# Side-chain swaps in a minibinder against a Leptospira DUF3052 protein

The target was a DUF3052 family protein from Leptospira.

Target sequence: MSAGYSGKPLVEKLGIKERMFLHFINLPSKDFTKTWGTFPKEIQIVDKPKKDLDLIHFFTTSSEEYRKKLPKLMGLIKPSGMIWISWPKKTSKIPTDMNENLIRDFALELGLVDIKVCAVDEIWSGLKLVIRKENR

Starting binder sequence: EEEEETEEEQYAAAELMYSKEGFDAFIAYINKIRGNRYSGYKFANSNKRWELFRKLRPVVIRFVRERLEREREEQ

Structure prediction before any mutation:
Amino acid sequence: MSAGYSGKPLVEKLGIKERMFLHFINLPSKDFTKTWGTFPKEIQIVDKPKKDLDLIHFFTTSSEEYRKKLPKLMGLIKPSGMIWISWPKKTSKIPTDMNENLIRDFALELGLVDIKVCAVDEIWSGLKLVIRKENR
Amino acid sequence: EEEEETEEEQYAAAELMYSKEGFDAFIAYINKIRGNRYSGYKFANSNKRWELFRKLRPVVIRFVRERLEREREEQ
Repeated sequence: MSAGYSGKPLVEKLGIKERMFLHFINLPSKDFTKTWGTFPKEIQIVDKPKKDLDLIHFFTTSSEEYRKKLPKLMGLIKPSGMIWISWPKKTSKIPTDMNENLIRDFALELGLVDIKVCAVDEIWSGLKLVIRKENR
Repeated sequence: EEEEETEEEQYAAAELMYSKEGFDAFIAYINKIRGNRYSGYKFANSNKRWELFRKLRPVVIRFVRERLEREREEQ
């Protein structure tokens, strides 16, 4: 799927490293991450929201849900943590009011900053958000 | 191989997007090496800045690497 671009597994492109605490929101299917490559050692996938997460990956098609949840998620990651936002590509034909500019503008308002874009698969785009250094 | 941007470089590139001083410095840099093709006025809109940064990504990363190295040497 993403092998034609950089050749790296998605797990590496997403910045998943050993011993990280991960949380997924609205994962498209239970086995969705099976195509991402081998997860590093001692990864902990947290089923319920908790503080001091390394990485949250939030899938949504709704800007309302995005705006409602993102402030809370910002409070759950470590200062050095990251939030990946995923929304459907236009070519997927999945109805959505999400787009990259909307995601960026609201994230900036909260004191986050987008630093990387990545295709998750043929359907989902991803935008990596981190807390701006002055807000850590 | 054609190895990628570090997170530090990615963050520094993002800072160029959202800093007037940083973005103007980048525009001056690319105009110096590319013959004065770019005007800062055309990039007041963040969408235009993103289009430019996607198009010129290797140059953006080279610029931020040089700035980061210079900052290190000033220590």

All structures were predicted by computer, and all outcomes were computed from their binding interfaces rather than measured.

## Binder helix 1 and the preceding loop

Against the starting design, which served as the first parent sequence, E7D+Y11H likely lost on binding by a wide margin. Both swaps lay in binder helix 1. E7 had rested against target I115 and formed a salt bridge with target K128. Y11 had nestled among target V113, I115, V130, R132 and K133, hydrogen bonding to the K133 backbone. The mutant could not be placed reliably on the target. A shorter acid and a smaller, more polar ring may both have fitted poorly, but their effects could not be separated.

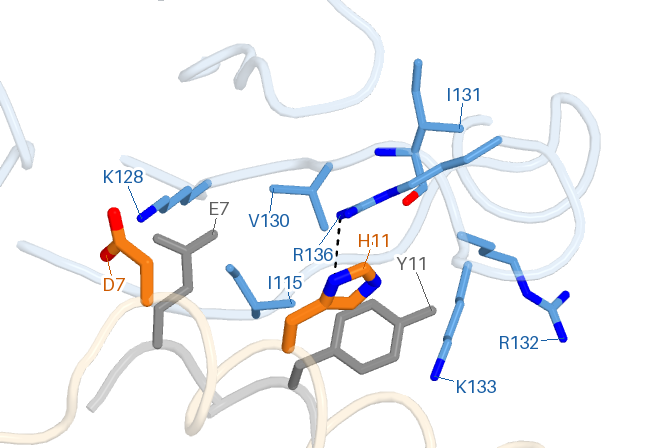
Y11H and E7D near target I115, K128, V130 and K133, with old side chains in gray, new ones in orange and target residues in blue. The close-ups each come from a single predicted structure, whose polar contacts are dashed; the text follows the consensus of the predictions, so the two can differ.

Introduced into this binder, E5P was a predicted setback for binding. Binder E5 sat in the loop before helix 1 and had no lasting contact with the target, yet the mutant's position became uncertain. Lost side-chain contacts could not explain this, although proline restricts the backbone and might have disturbed the start of the helix.

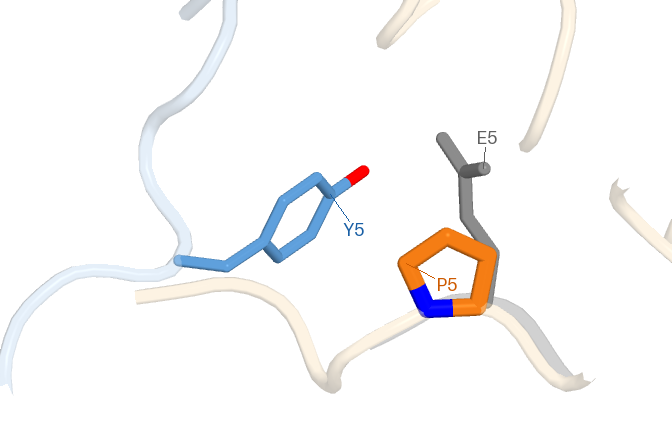
E5P in the binder, shown with target Y5.

The model suggested that E7Y+Q10I severely hindered recognition of the target. In the parent sequence, Q10 on helix 1 lay against the target's strand residues I115 and K116, while E7 paired with target K128. No dependable arrangement emerged for the mutant. Tyrosine could not supply the charge for that salt bridge, and isoleucine replaced a flexible polar side chain with a branched, nonpolar one. Either could have contributed.

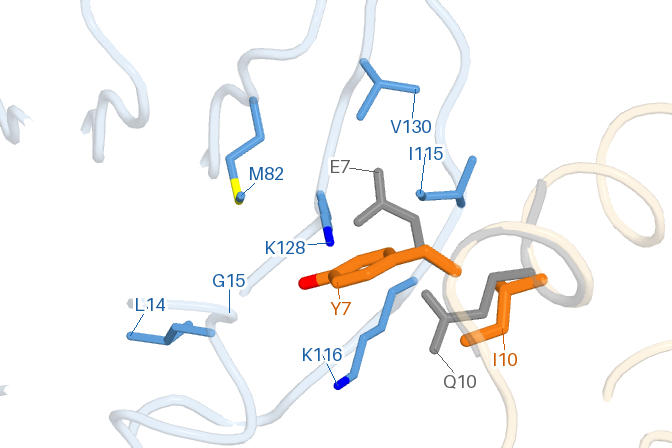
E7Y+Q10I laid onto the parent's pose, near target I115, K116 and K128.

## Binder helices 1 and 4

With Y11E+W50M on the binder, predicted affinity decreased relative to the parent sequence. Y11 had covered the target's nonpolar strand residues, and W50, on helix 4, had leaned against target R104 and D114. The mutant had no well-defined binding mode. Glutamate would be costly to bury against valine and isoleucine, and methionine lacks the broad ring that can lie along an arginine, so both swaps were plausible causes.

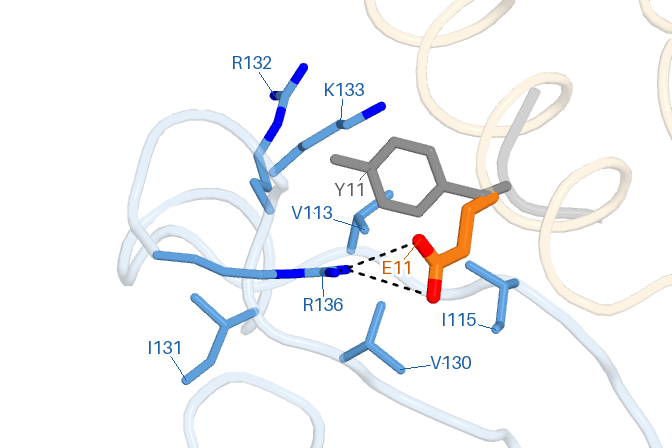
Y11E among target V113, I115, V130, R132 and K133.

The binder with E5V+N47E was expected to bind far less avidly than the parent sequence. Its loop residue E5 had no stable partner on the target, and N47 on helix 4 only grazed target N101. Such sparse contacts explained little, and the mutant's own could not be assigned. One possibility was repulsion between the new glutamate and acidic residues on that target helix, such as D105.

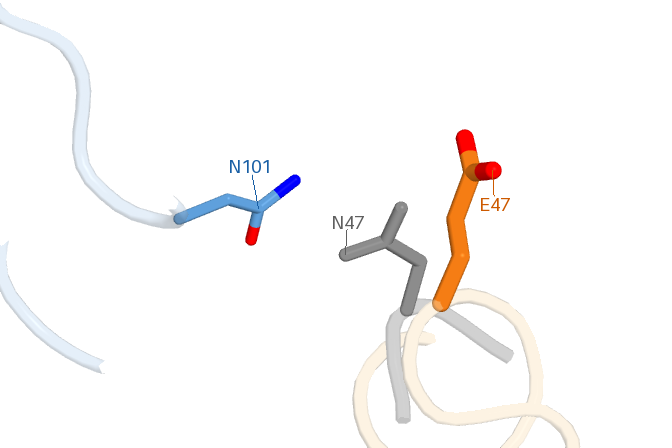
N47E laid onto the parent's pose, beside target N101.

The computed affinity of the E7Q+A14L mutant, set against the parent sequence, came out far behind. Glutamine kept the length of binder E7 but removed the charge that had paired with target K128. A14 on helix 1 had lightly brushed target V113, D114 and I115, so leucine may have been too large for the gap. Without a trustworthy model of the complex, neither explanation could be singled out.

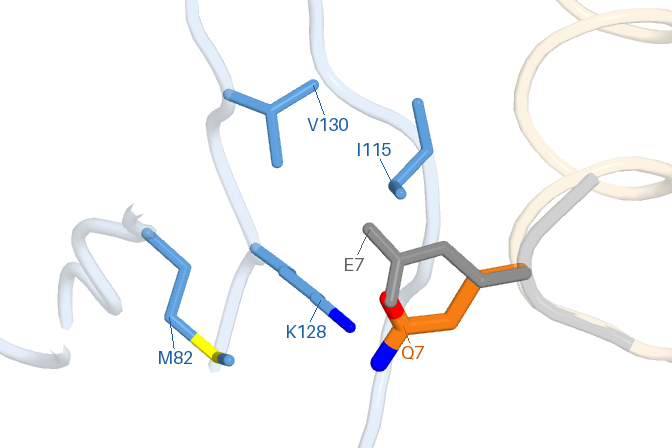
E7Q laid onto the parent's pose, near target I115 and K128.

## The surface around target R104

Against the parent sequence, Y18E+D24E likely lost heavily on binding. Y18 on helix 1 had hydrogen bonded to target R104 and D114 while lying against R104, L108 and V113. D24 on helix 2 had no persistent target contact. The mutant's placement was unresolved, but position 18 was the likelier cause, since glutamate removed the ring and would bring negative charge near target L108 and D114.

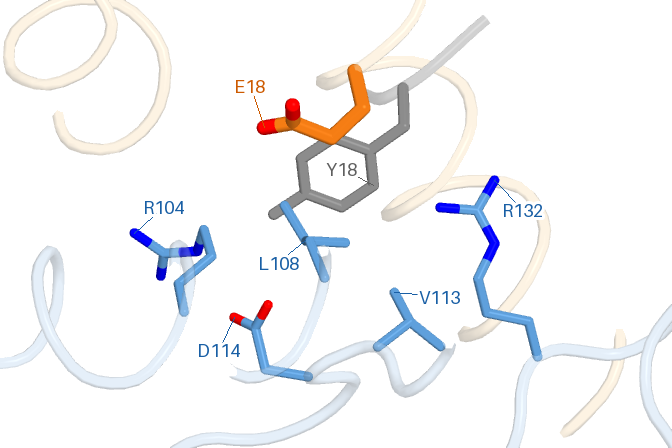
Y18E with target R104, L108, V113 and D114.

W50M+R57W, introduced into helix 4, was a setback for predicted binding. Binder W50 had lain against target R104 and D114, whereas R57 only skimmed target I115. The mutant found no convincing position on the target. Both mutants containing W50M had now fared worse, consistent with a role for the tryptophan ring, although neither tested that swap alone.

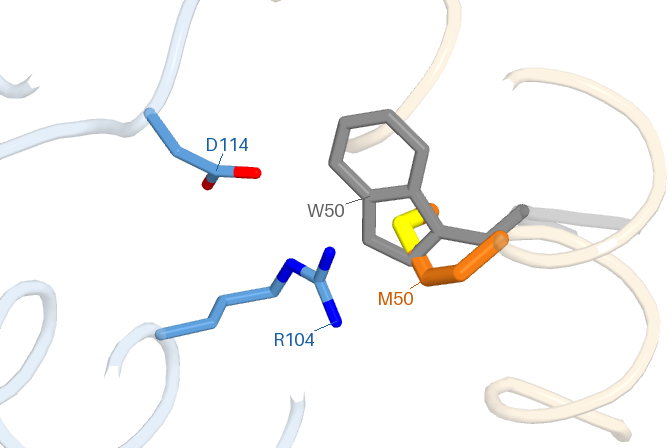
W50M beside target R104 and D114.

The model suggested that Y18H+N47H greatly enhanced recognition of the target. Binder H18 stayed against target R104 and L108, giving up the tyrosine's hydrogen bonds and its contact with V113. Where N47 had scarcely reached target N101, H47 settled against N101 and D105 and hydrogen bonded to D105. Binder R54 also gained a salt bridge with target E100, while coming close to the like charge of R104.

Histidine offers both a flat surface and a hydrogen bond donor suited to aspartate, so it may have attached helix 4 more firmly. Neither swap was tested alone, however. Both were carried forward in the new parent sequence.

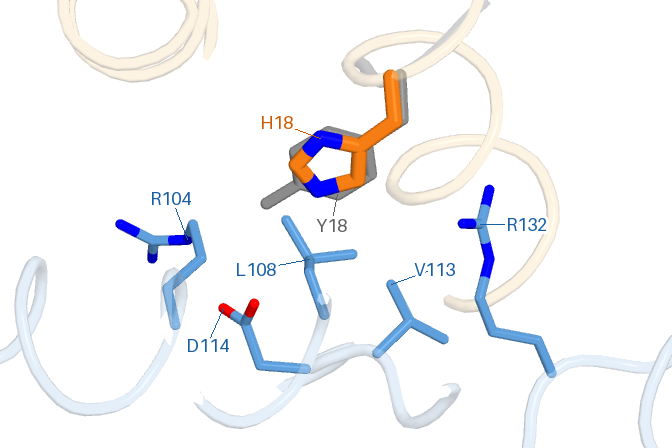
Y18H with target R104, L108, V113 and D114.

## The patch at target V113, I115 and V130

With Y11F on the binder, predicted affinity decreased relative to the new parent sequence. Phenylalanine still touched target V113, I115, V130 and K133, and met R136 in place of R132, but the hydrogen bond to the K133 backbone disappeared. Binder E15 picked up a hydrogen bond to that backbone and leaned against target R132 and K133. Meanwhile, binder E7 lost contact with target I115, and binder H18 with target R104. Because the swap removed only a hydroxyl, that group probably helped to align helix 1.

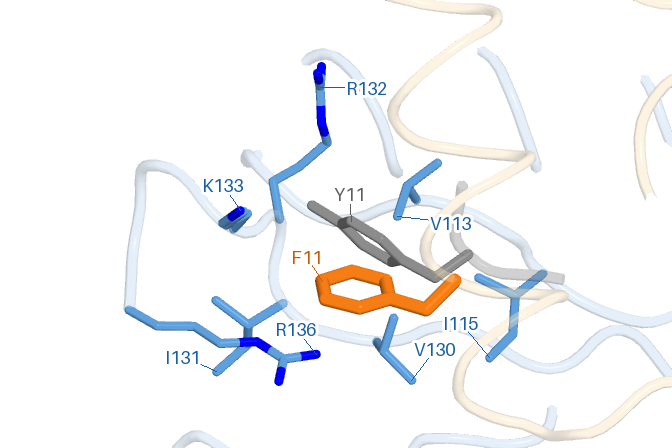
Y11F among target V113, I115, V130, R132, K133 and R136.

The binder with Q10V+Y11W was expected to bind much less avidly than the parent sequence. Its contacts could not be modelled with confidence. Valine is shorter than the glutamine that had reached target I115 and K116, and it is less suited to a helix. Tryptophan is bulkier than tyrosine and lacks its hydroxyl, so it may have been unable to fit the patch and keep the bond to target K133.

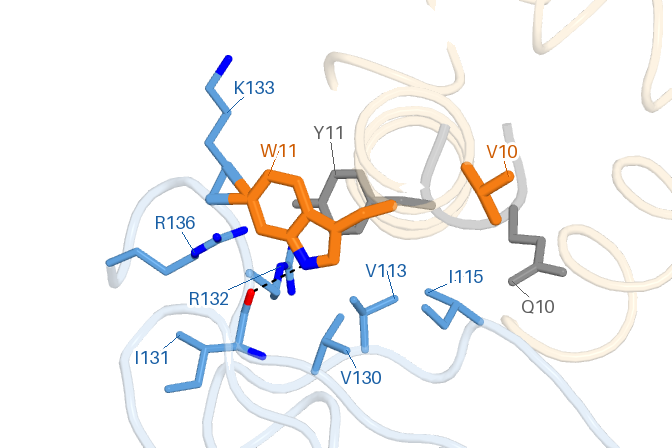
Y11W and Q10V, shown with target V113, I115, V130 and K133.

## Binder helix 4 and its surroundings

The computed affinity of the S46V mutant, set against the parent sequence, came out ahead. Neither serine nor valine at this helix 4 position made sustained contact with the target, so the contacts did not explain the gain. Valine may have steadied the binder next to H47. S46V was carried forward, joining Y18H+N47H in the parent sequence.

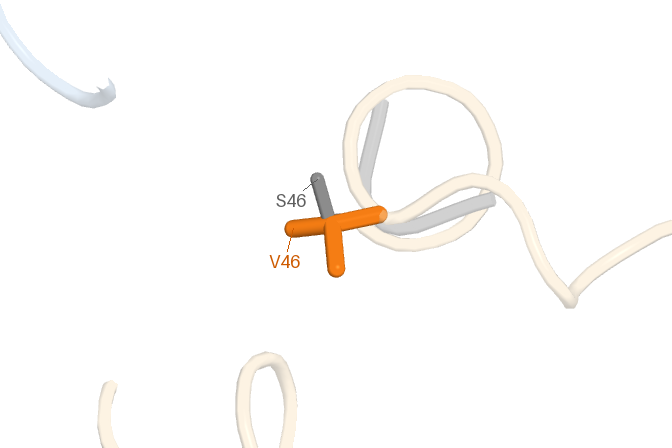
S46V in the binder, with no target residue close enough to be drawn.

Against this parent sequence, E1F+R57F likely lost on binding by a large margin. Binder position 1, in the loop, had no regular target contact before or after, and F57 lost the faint contact of R57 with target I115. Binder E4 came to rest against target K8, but the contacts of binder E7 with target I115 and binder H18 with target R104 disappeared. The cost may therefore have been indirect, arising from how helix 1 sat.

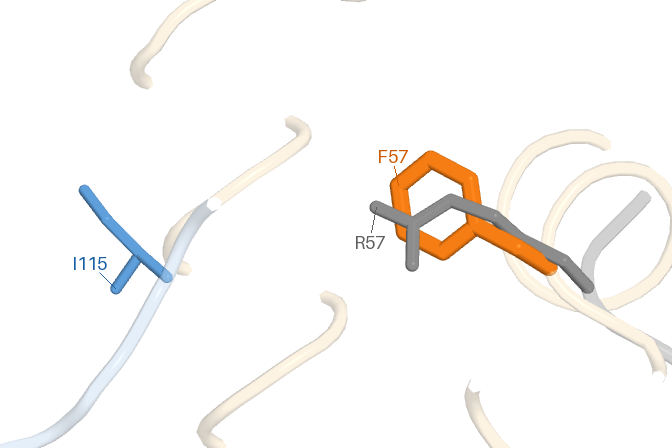
R57F, shown with target I115.

Introduced into the binder, E7D+H47D was a major predicted setback for binding. Binder H47 had lain against target N101 and D105 and hydrogen bonded to the latter. Aspartate there would face another acid, probably replacing attraction with repulsion. At position 7, aspartate kept the charge but may have fallen short of target K128. The mutant's placement was too uncertain to confirm either idea.

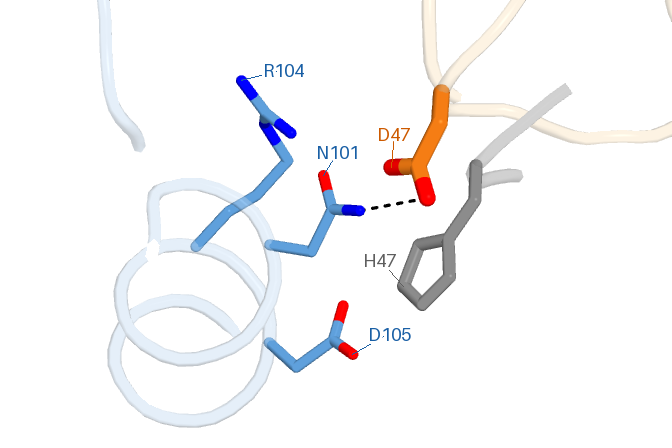
H47D near target N101, R104 and D105.

The model suggested that A14I+W50R strongly hindered recognition of the target. In the parent sequence, A14 sat directly against target I115, so isoleucine, like leucine earlier, may have crowded the strand. Arginine at binder position 50 could in principle pair with target D114, but it removed the ring and would put positive charge beside target R104. No reliable bound arrangement was found.

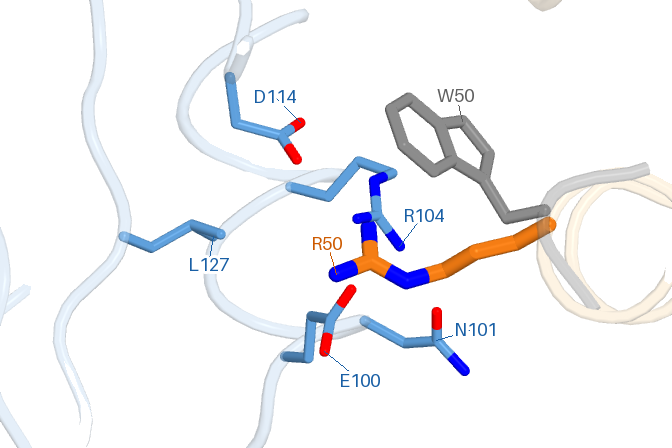
W50R laid onto the parent's pose, near target E100, R104 and D114.

## Along binder helix 1

With E5D+E15Y on the binder, predicted affinity fell sharply relative to the parent sequence. E15 on helix 1 had formed a salt bridge with target R132, which neutral tyrosine could not reproduce. E5 had no consistent target contact, making the lost charge the simpler explanation. However, the mutant could not be positioned with confidence, and the other mutants altered at position 5 had also fared worse.

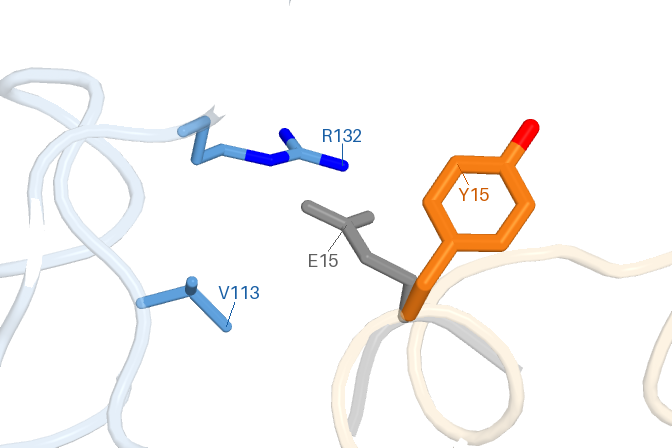
E15Y laid onto the parent's pose, with target V113 and R132.

The binder with Q10Y+H18Y was expected to bind far less avidly than the parent sequence. Y10 kept the glutamine's contacts with target I115 and K116, added D114 and V117, and hydrogen bonded to D114. But the binder shifted. Its restored Y18 touched target L108 without R104, and its Y11 lost target V130, R132 and the hydrogen bond to the K133 backbone. The local gains apparently did not repay the disruption around Y11. Since position 10 also changed, this reversal did not isolate the value of H18.

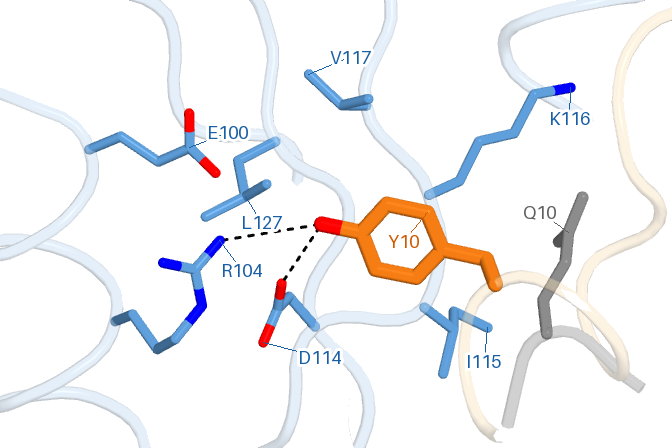
Q10Y near target D114, I115, K116 and V117.

The computed affinity of the E1D+Y11A mutant came out far behind that of the parent sequence. Binder E1 had no enduring target contact, whereas alanine at position 11 removed both the ring that covered target V113, I115 and V130 and the hydroxyl near K133. The mutant had no clear binding position, most plausibly because it lacked this anchor.

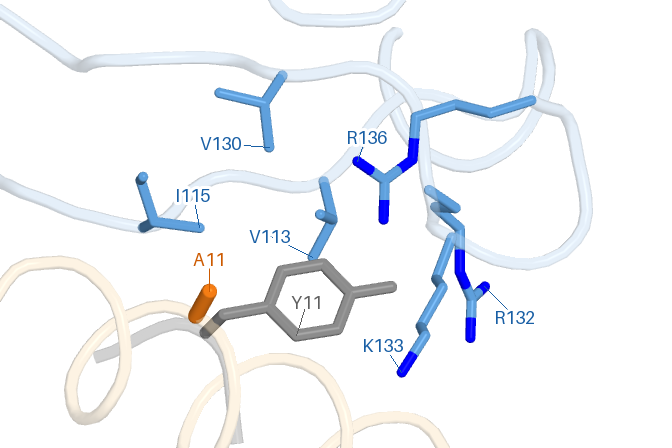
Y11A among target V113, I115, V130, R132 and K133.

## The interface as a whole

The best design was Y18H+N47H+S46V. It was predicted to bind far better than the starting design, and its interface was modelled with confidence.

Final binder sequence: EEEEETEEEQYAAAELMHSKEGFDAFIAYINKIRGNRYSGYKFANVHKRWELFRKLRPVVIRFVRERLEREREEQ

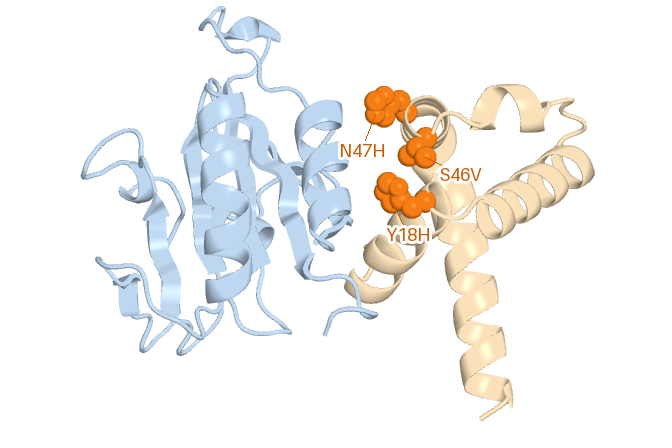
The final complex, with the target in pale blue, the binder in pale orange and side chains that differ from the start as orange spheres.

On binder helix 1, the predictions favored tyrosine at position 11, with its ring on target V113, I115 and V130 and a hydrogen bond to the K133 backbone. Around it they favored glutamates at 7 and 15 for target K128 and R132, glutamine at 10 against target I115 and K116, and a small alanine at 14. In the loop, binder E4 paired with target K8.

Facing the target's helix, the favored side chains were rings: H18 against target R104 and L108, H47 hydrogen bonding to target D105, and W50 against target R104 and the neighboring strand's D114. The histidines were supported as a pair, and V46 helped without steady target contact. Binder R54 remained near target R104 but did not retain its salt bridge to E100.

The predictions argued against replacing Y11, even with phenylalanine, and against proline at binder position 5. Less certainly, because the swaps came in pairs, they disfavored shortening E7, neutralizing E7 or E15, enlarging A14, placing branched or aromatic residues at 10, placing acids at 18 or 47, replacing W50, and putting aromatic rings at 57.